Q: What chemical problem does this site on the Amycolatopsis acyl carrier protein pose for a nanobody?

A: Its helices and loops mix acidic, basic and hydrophobic side chains, so a binder must cover greasy surface while accommodating charges of both signs. Every structure and outcome here is computed, and no binding has been measured.

Q: The target sequence is MSTTEEQVRTLLIEKLRVKPDALGADVTLEELSFDSLVLIELSLLLEKRFGIRLAEGELTGEHSIAGVAELVDGKEAAVR

The starting nanobody, numbered sequentially rather than by an antibody scheme, is QVQLVESGGGLVQAGGSLRLSCAASGFTVSSVPTHWYRQAPGKEREWVAAIYRKRGRTHYADSVKGRFTISRDNAKNTVYLQMNSLKPEDTAVYYCNVVIYRLFREPEDYWGQGTQVTVSS

The two are predicted to dock like this:
Amino acid sequence: MSTTEEQVRTLLIEKLRVKPDALGADVTLEELSFDSLVLIELSLLLEKRFGIRLAEGELTGEHSIAGVAELVDGKEAAVR
Amino acid sequence: QVQLVESGGGLVQAGGSLRLSCAASGFTVSSVPTHWYRQAPGKEREWVAAIYRKRGRTHYADSVKGRFTISRDNAKNTVYLQMNSLKPEDTAVYYCNVVIYRLFREPEDYWGQGTQVTVSS
Repeated sequence: MSTTEEQVRTLLIEKLRVKPDALGADVTLEELSFDSLVLIELSLLLEKRFGIRLAEGELTGEHSIAGVAELVDGKEAAVR
Repeated sequence: QVQLVESGGGLVQAGGSLRLSCAASGFTVSSVPTHWYRQAPGKEREWVAAIYRKRGRTHYADSVKGRFTISRDNAKNTVYLQMNSLKPEDTAVYYCNVVIYRLFREPEDYWGQGTQVTVSS
């Protein structure tokens, strides 16, 4: 599990109250019941935590936790 | 109004089986993950199993894998925990739990009242 993936897990657990023991890397955001408004909130949290920008629709319910980490990593690399 | 009501607990001998039910109201059970937790006397509440939204993928604590099965009946709006090969260390109060996300509000945890499972040797 990458450092970014652990930070994403921490955000989900602490800010969005996801249960830590049931949070596998391949669980998708829609499986966690994240609708479009929760996804917007998560996008804002990710932008703040990682210093990145996410366009509308870049983060989707089809993303896994690992997929979110990959998205963040790609954005961080582009920033520098 | 969201409510969860557990049932099906009882006294059973080691090696026996029980099926717990978590009847949900105020929301559609397939729309959120449902978790089972248990709490033995003098111990912290521990996670047991989860069934995820939609496709109903399942996940289990190592201590119960192969013995417990979580399932869902969408028509009855109910989640089940089938417990086989029960051991005295499975003795606990079993709770079901969901988290509901609402617009412009903090996510809300909901717990049932719990159902006692006692496994005698």

Each step mutates the incumbent, the best binder design so far. What happens with Y52F and D109Y together?

A: Predicted affinity falls. In CDR2, Y52 hydrogen-bonds to the backbone of target A22 and lies against A22, V27 and E31, while D109 in CDR3 forms a salt bridge with target K19. The mutations remove a hydroxyl and a negative charge, and the variant cannot be placed reliably. Either could be responsible.

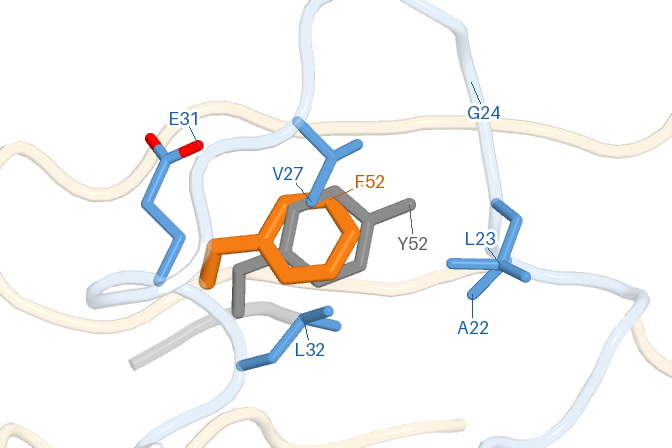
Y52F near target A22, V27 and E31, with the old side chain gray, the new one orange and target residues blue. These views use one predicted model apiece and draw its polar contacts as dashes; only those that persist from model to model count as bonds in the text.

Q: What about R105K?

A: Predicted affinity is essentially unchanged. Neither arginine nor lysine at this CDR3 position keeps a lasting contact with the target, and the charge is conserved. The starting design remains the incumbent.

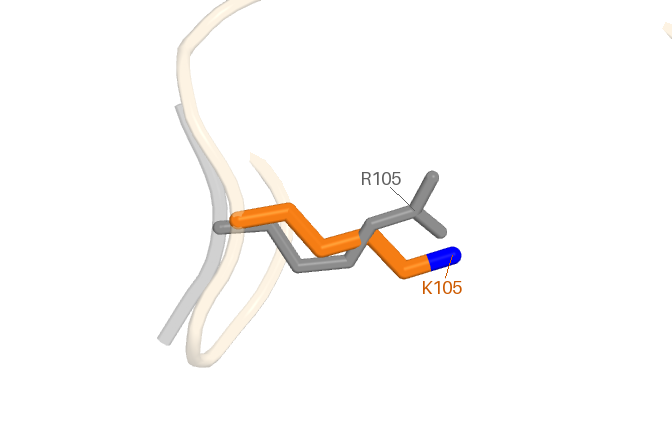
R105K, with no target residue close enough to be drawn.

Q: And S31K with Y101P?

A: The pair gives a poorer predicted binder. S31 in CDR1 only grazes target S33, but Y101 in CDR3 covers target L16, F34 and V38 and hydrogen-bonds to the L16 backbone. Proline offers neither the aromatic ring nor the hydroxyl. That is a plausible cause, though the binding mode becomes uncertain and the lysine may contribute.

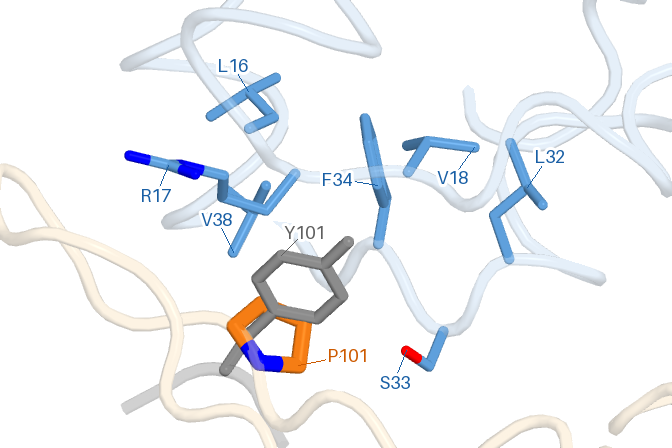
Y101P beside target L16, F34 and V38.

Q: How do Y52T and Y101F fare?

A: They are inferior by the score. Threonine shortens the reach of binder position 52 toward target A22 and V27, while phenylalanine keeps the ring at 101 but lacks a hydroxyl for the target L16 backbone. No dependable complex emerges, and the two effects cannot be separated.

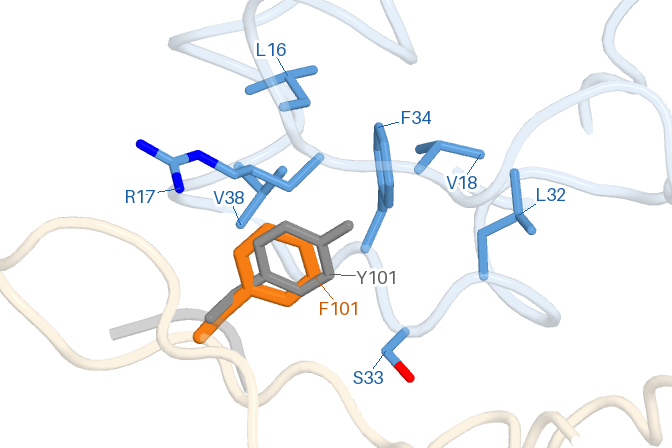
Y101F among target L16, F34 and V38.

Q: What does P33L do?

A: Predicted affinity rises, and this becomes the incumbent. The CDR1 leucine rests on target L32, as proline does, and adds a backbone hydrogen bond to target S33. Proline has no amide hydrogen, so freeing the backbone may explain the gain. Elsewhere, binder K54 meets target E30, Y101 reaches target S33 and E106 pairs with target R17, while binder V32 loosens from target S33.

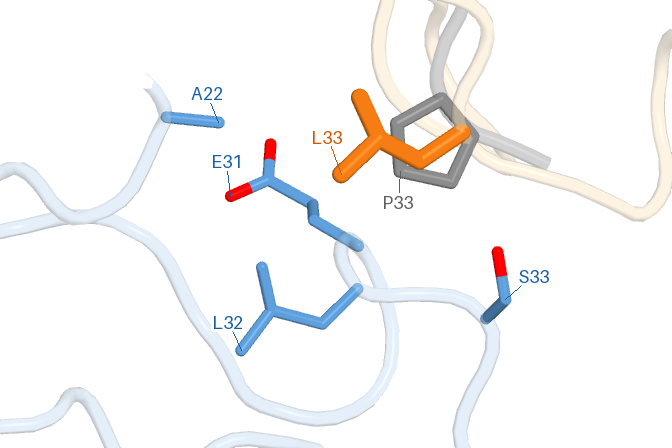
P33L next to target L32 and S33.

Q: What comes of R57H with P107W?

A: Predicted affinity falls sharply. R57 in CDR2 forms salt bridges with target D26 and E31 and hydrogen-bonds to the D26 backbone, and P107 in CDR3 sits against target L16 and R17. Histidine is shorter and mostly neutral, and tryptophan is far bulkier than proline. Either might disturb the fit, and the variant has no trustworthy placement.

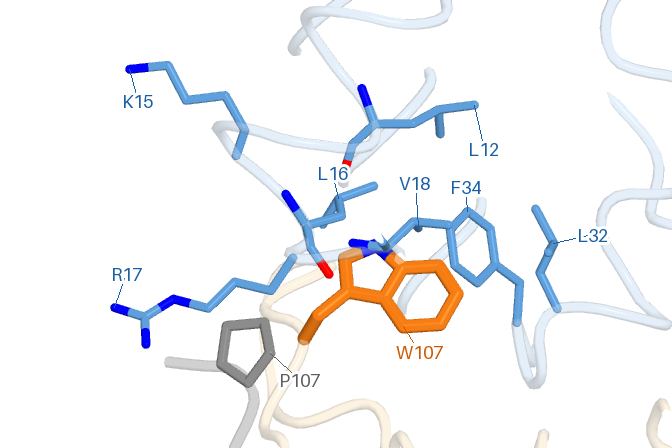
P107W laid onto the earlier design's pose, near target L16 and R17.

Q: And K54G with R105K?

A: This is a better predicted binder, and both mutations carry forward. Glycine in CDR2 gives up the lysine's packing and salt bridge with target E30, binder E106 loses its pairing with target R17, and position 105 still makes no lasting contact. These losses do not explain the gain. Since R105K alone is neutral in the starting design, K54G is the likelier source, perhaps by letting the loop bend more easily.

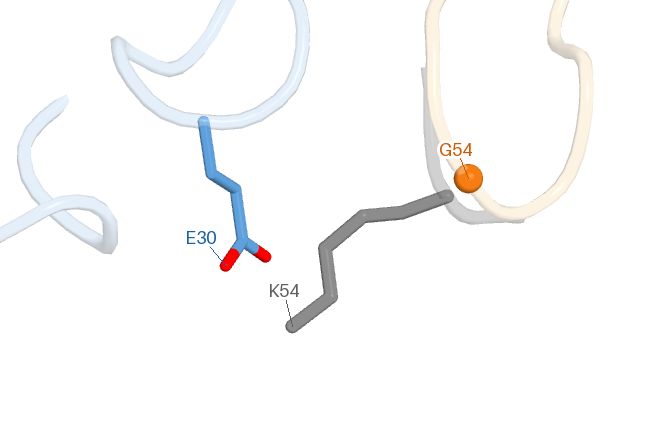
K54G beside target E30.

Q: How does R57I turn out?

A: It is far inferior by the score. Isoleucine cannot replace the arginine's salt bridges with target D26 and E31, and the pose becomes unreliable. A hydrocarbon side chain probably leaves these acids without a partner.

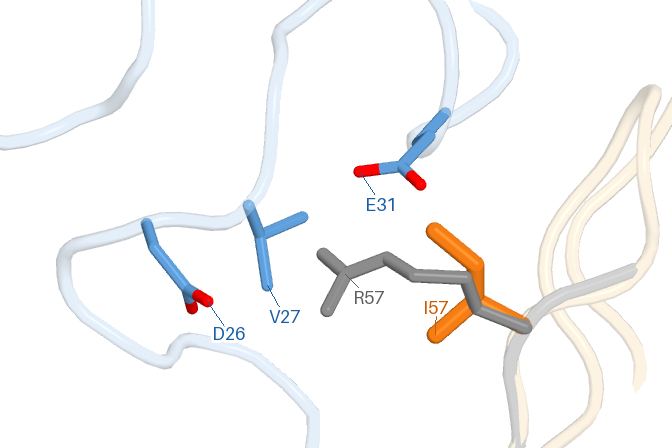
R57I laid onto the earlier design's pose, near target D26 and E31.

Q: What about R57K?

A: Predicted affinity drops steeply. Lysine touches target E31 and keeps that salt bridge, but loses the one to D26. Positive charge alone therefore seems insufficient: arginine's broad guanidinium group can span both acids, where lysine's compact tip serves only E31.

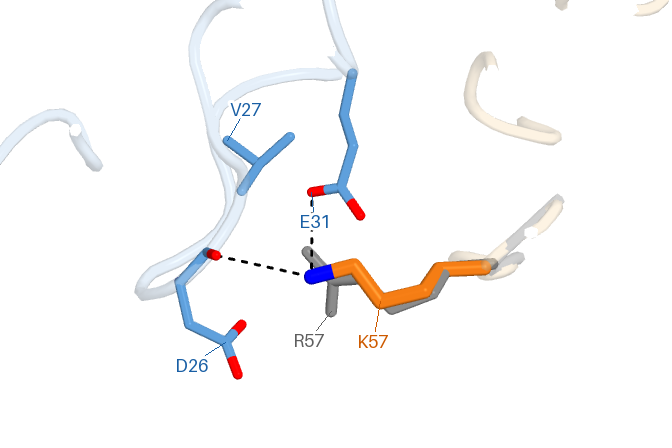
R57K facing target D26 and E31.

Q: What happens with P107E?

A: It makes a poorer predicted binder. Proline nestles against target L16 and R17, whereas glutamate holds on to neither, despite the arginine's opposite charge. Binder L33 also leaves target L32. New contacts from binder Y37, R57 and V99 to target D21, D26 and K19, respectively, do not compensate. The proline's nonpolar surface or its rigidity may be what matters.

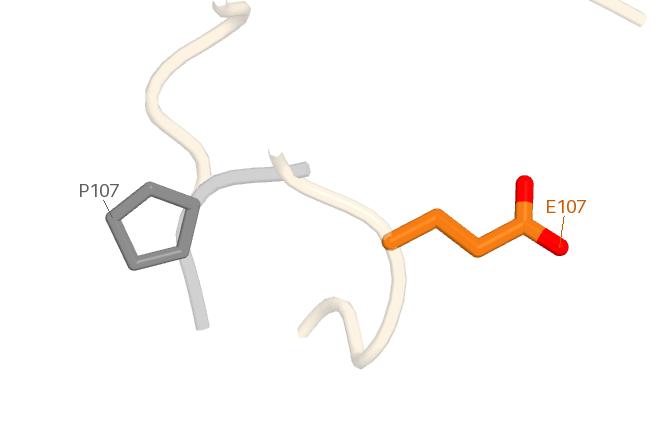
P107E, with the old binder laid onto the new pose and no target residue close enough to be drawn.

Q: And Y52W?

A: The variant is much inferior by the score. Tryptophan still covers target A22, V27 and E31, but the hydrogen bond to the A22 backbone disappears. Binder H35 gains contact with A22, and R57 bonds to the target D26 backbone, without rescuing it. This suggests that the tyrosine's hydroxyl or exact shape counts for more than aromatic bulk.

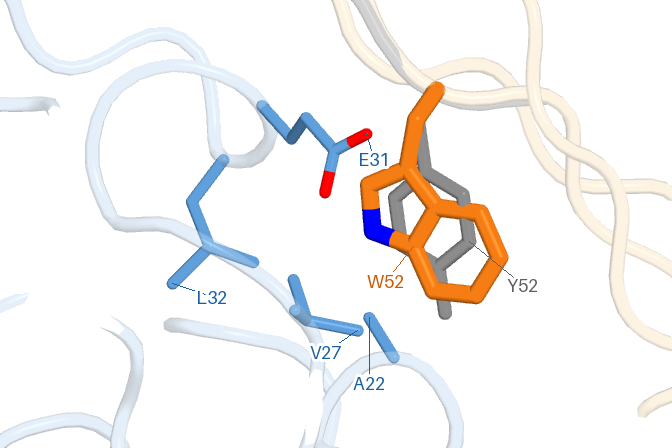
Y52W against target A22, V27 and E31.

Q: What does D109S do?

A: Predicted affinity falls a long way. Serine hydrogen-bonds to target K19 where aspartate forms a salt bridge, and binder R57 picks up the target D26 backbone. A neutral hydroxyl appears to be a poor substitute for a carboxylate beside this lysine.

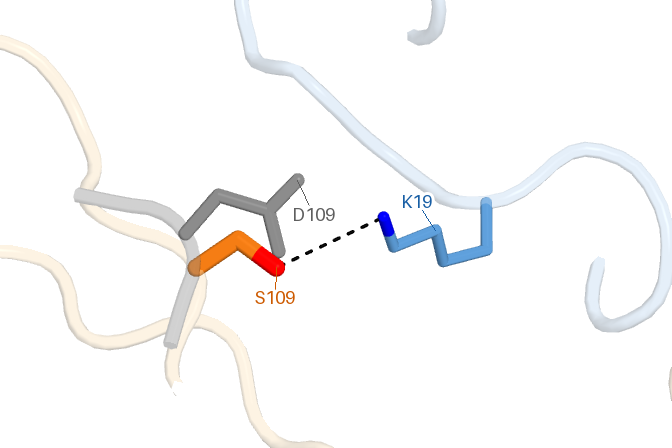
D109S beside target K19.

Q: How about R57I with P107A?

A: Together they give a much poorer predicted binder, with no credible pose. The charge facing target D26 and E31 goes, as does the proline ring against target L16 and R17. R57I alone is already very damaging, so this step says little about the alanine.

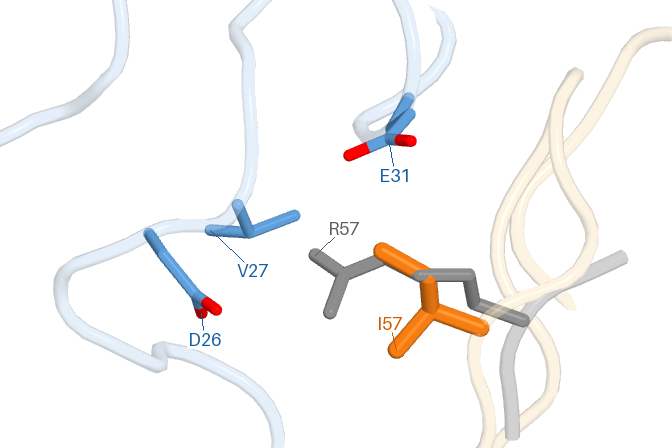
R57I near target D26, V27 and E31.

Q: And V32T with R57F?

A: Predicted affinity declines steeply. In CDR1, threonine skims target S33 just as valine does. Phenylalanine merely brushes target E31, and the salt bridges with D26 and E31 are gone. The other replacements of R57 make it the likelier cause, although neither mutation is tested alone.

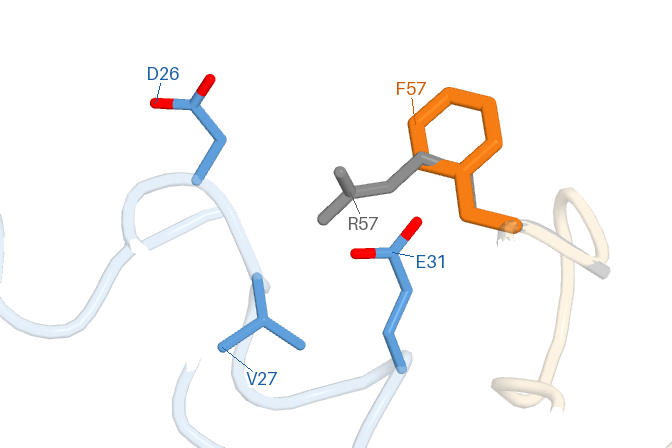
R57F near target D26 and E31.

Q: What follows from Y52N?

A: It is far inferior by the score, and its position on the target is uncertain. Asparagine can form hydrogen bonds, but is probably too short to reach the target A22 backbone while covering V27 and E31. Taken with Y52W, this suggests a need for both the ring and a well-placed polar tip.

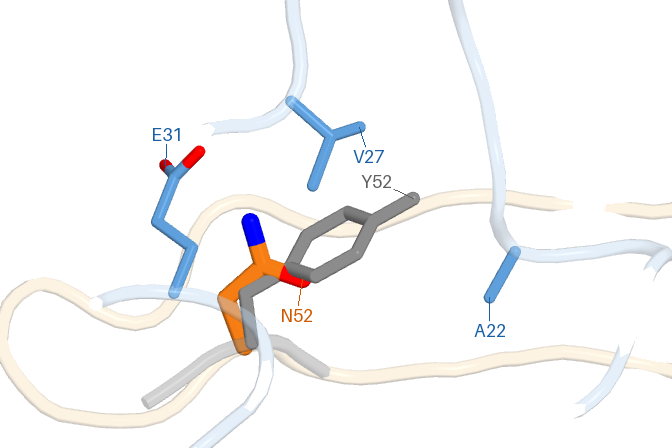
Y52N laid onto the earlier design's pose, near target A22, V27 and E31.

Q: What does R53A do?

A: It yields a better predicted binder and becomes the incumbent. The CDR2 alanine loses the arginine's hydrogen bond to the target E30 backbone and its contact with target S33, but still touches target E31 and keeps their backbone-to-backbone hydrogen bond. The contacts do not account for the improvement. Possibly the main chain does the useful work, and a long side chain costs more to immobilize than it returns.

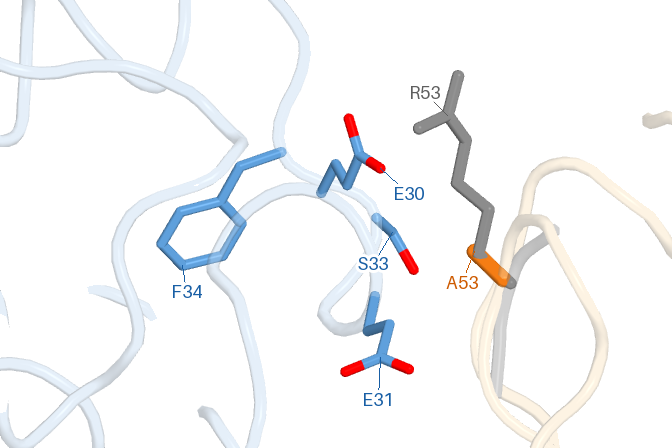
R53A near target E30, E31 and S33.

Q: What about V32W with A53D?

A: Predicted affinity falls heavily, and no convincing complex is found. Tryptophan adds bulk where binder V32 has only a glancing contact with target S33. Aspartate puts negative charge where alanine touches target E31, close to E30. Crowding and repulsion are both plausible, and the step cannot distinguish them.

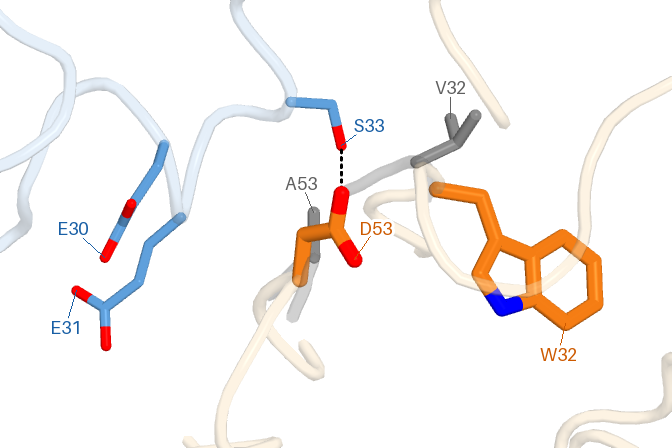
A53D and V32W near target E30, E31 and S33.

Q: And R57N?

A: It is inferior by the score. Asparagine only grazes target E31, giving up the salt bridges with D26 and E31 and the hydrogen bond to the D26 backbone. Binder R55 now pairs with E31, which may soften the loss without repairing it.

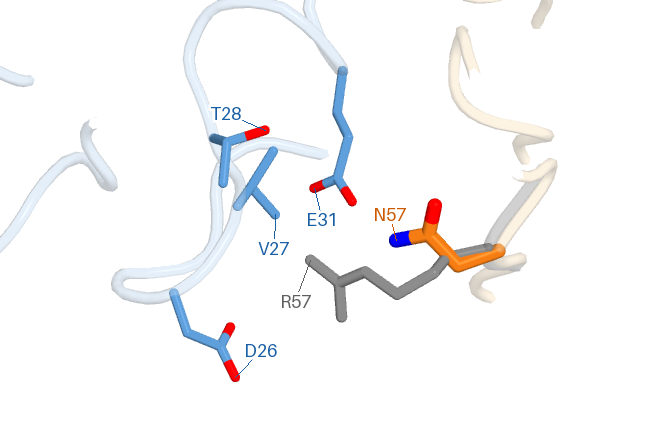
R57N near target D26 and E31.

Q: How does D109A fare?

A: Predicted affinity falls. Alanine loses the salt bridge with target K19 and makes only a faint contact with target R17. Binder Y37 gains a hydrogen bond to target D21, and the P107 backbone gains one to R17, but these are not enough. As with serine, the missing negative charge is the likely reason.

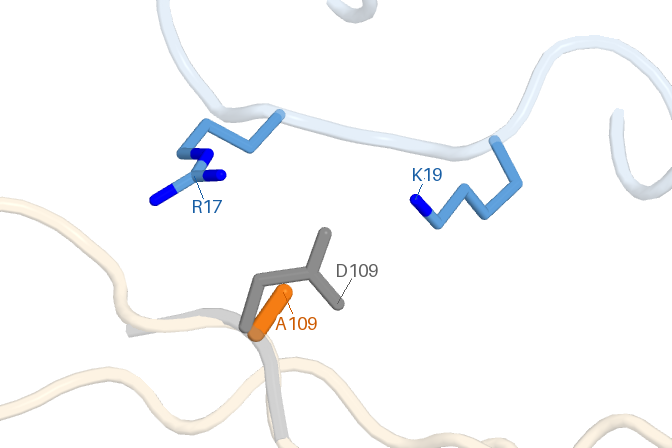
D109A near target R17 and K19.

Q: Which design is best overall?

A: It is the one carrying P33L, R53A, K54G and R105K, a far better predicted binder than the start, with a confidently modelled interface. Its sequence is QVQLVESGGGLVQAGGSLRLSCAASGFTVSSVLTHWYRQAPGKEREWVAAIYAGRGRTHYADSVKGRFTISRDNAKNTVYLQMNSLKPEDTAVYYCNVVIYRLFKEPEDYWGQGTQVTVSS

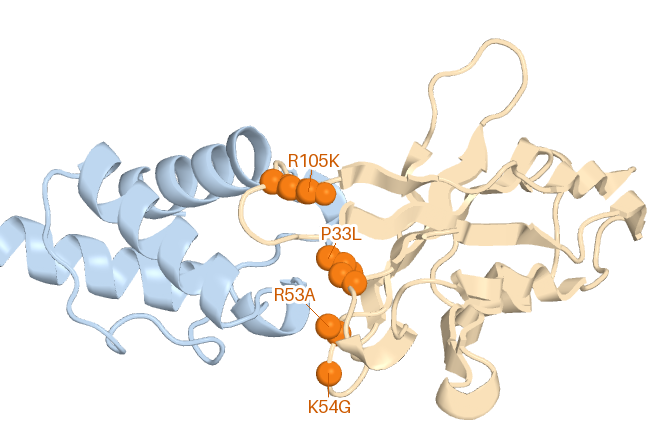
The whole final complex, with the target pale blue, the binder pale orange and the side chains that differ from the start as orange spheres.

Q: What does this target want from a binder?

A: The predictions favor arginine at binder position 57, spanning target D26 and E31, and aspartate at 109, paired with target K19. They favor tyrosine at 52, with its ring against target V27 and E31 and a hydrogen bond to the A22 backbone.

For the nonpolar surface, they favor leucine at binder position 33, resting on target L32 with its backbone bonded to S33, and proline at 107 against target L16 and R17. Binder Y101 covers target L16, F34 and V38, though it is never mutated alone. Binder H35, W47 and L103 meet target K19, D21 and L37, respectively, and remain untested.

Small side chains suit the binder's CDR2 beside target E30 and E31: alanine at 53 and, less certainly, glycine at 54. Position 105 accepts either arginine or lysine.

The predictions argue against replacing binder R57, even with lysine, neutralizing D109, making Y52 larger or smaller, or putting glutamate at 107. They also caution against judging a mutation by added contacts, since a design can lose some and still gain predicted affinity.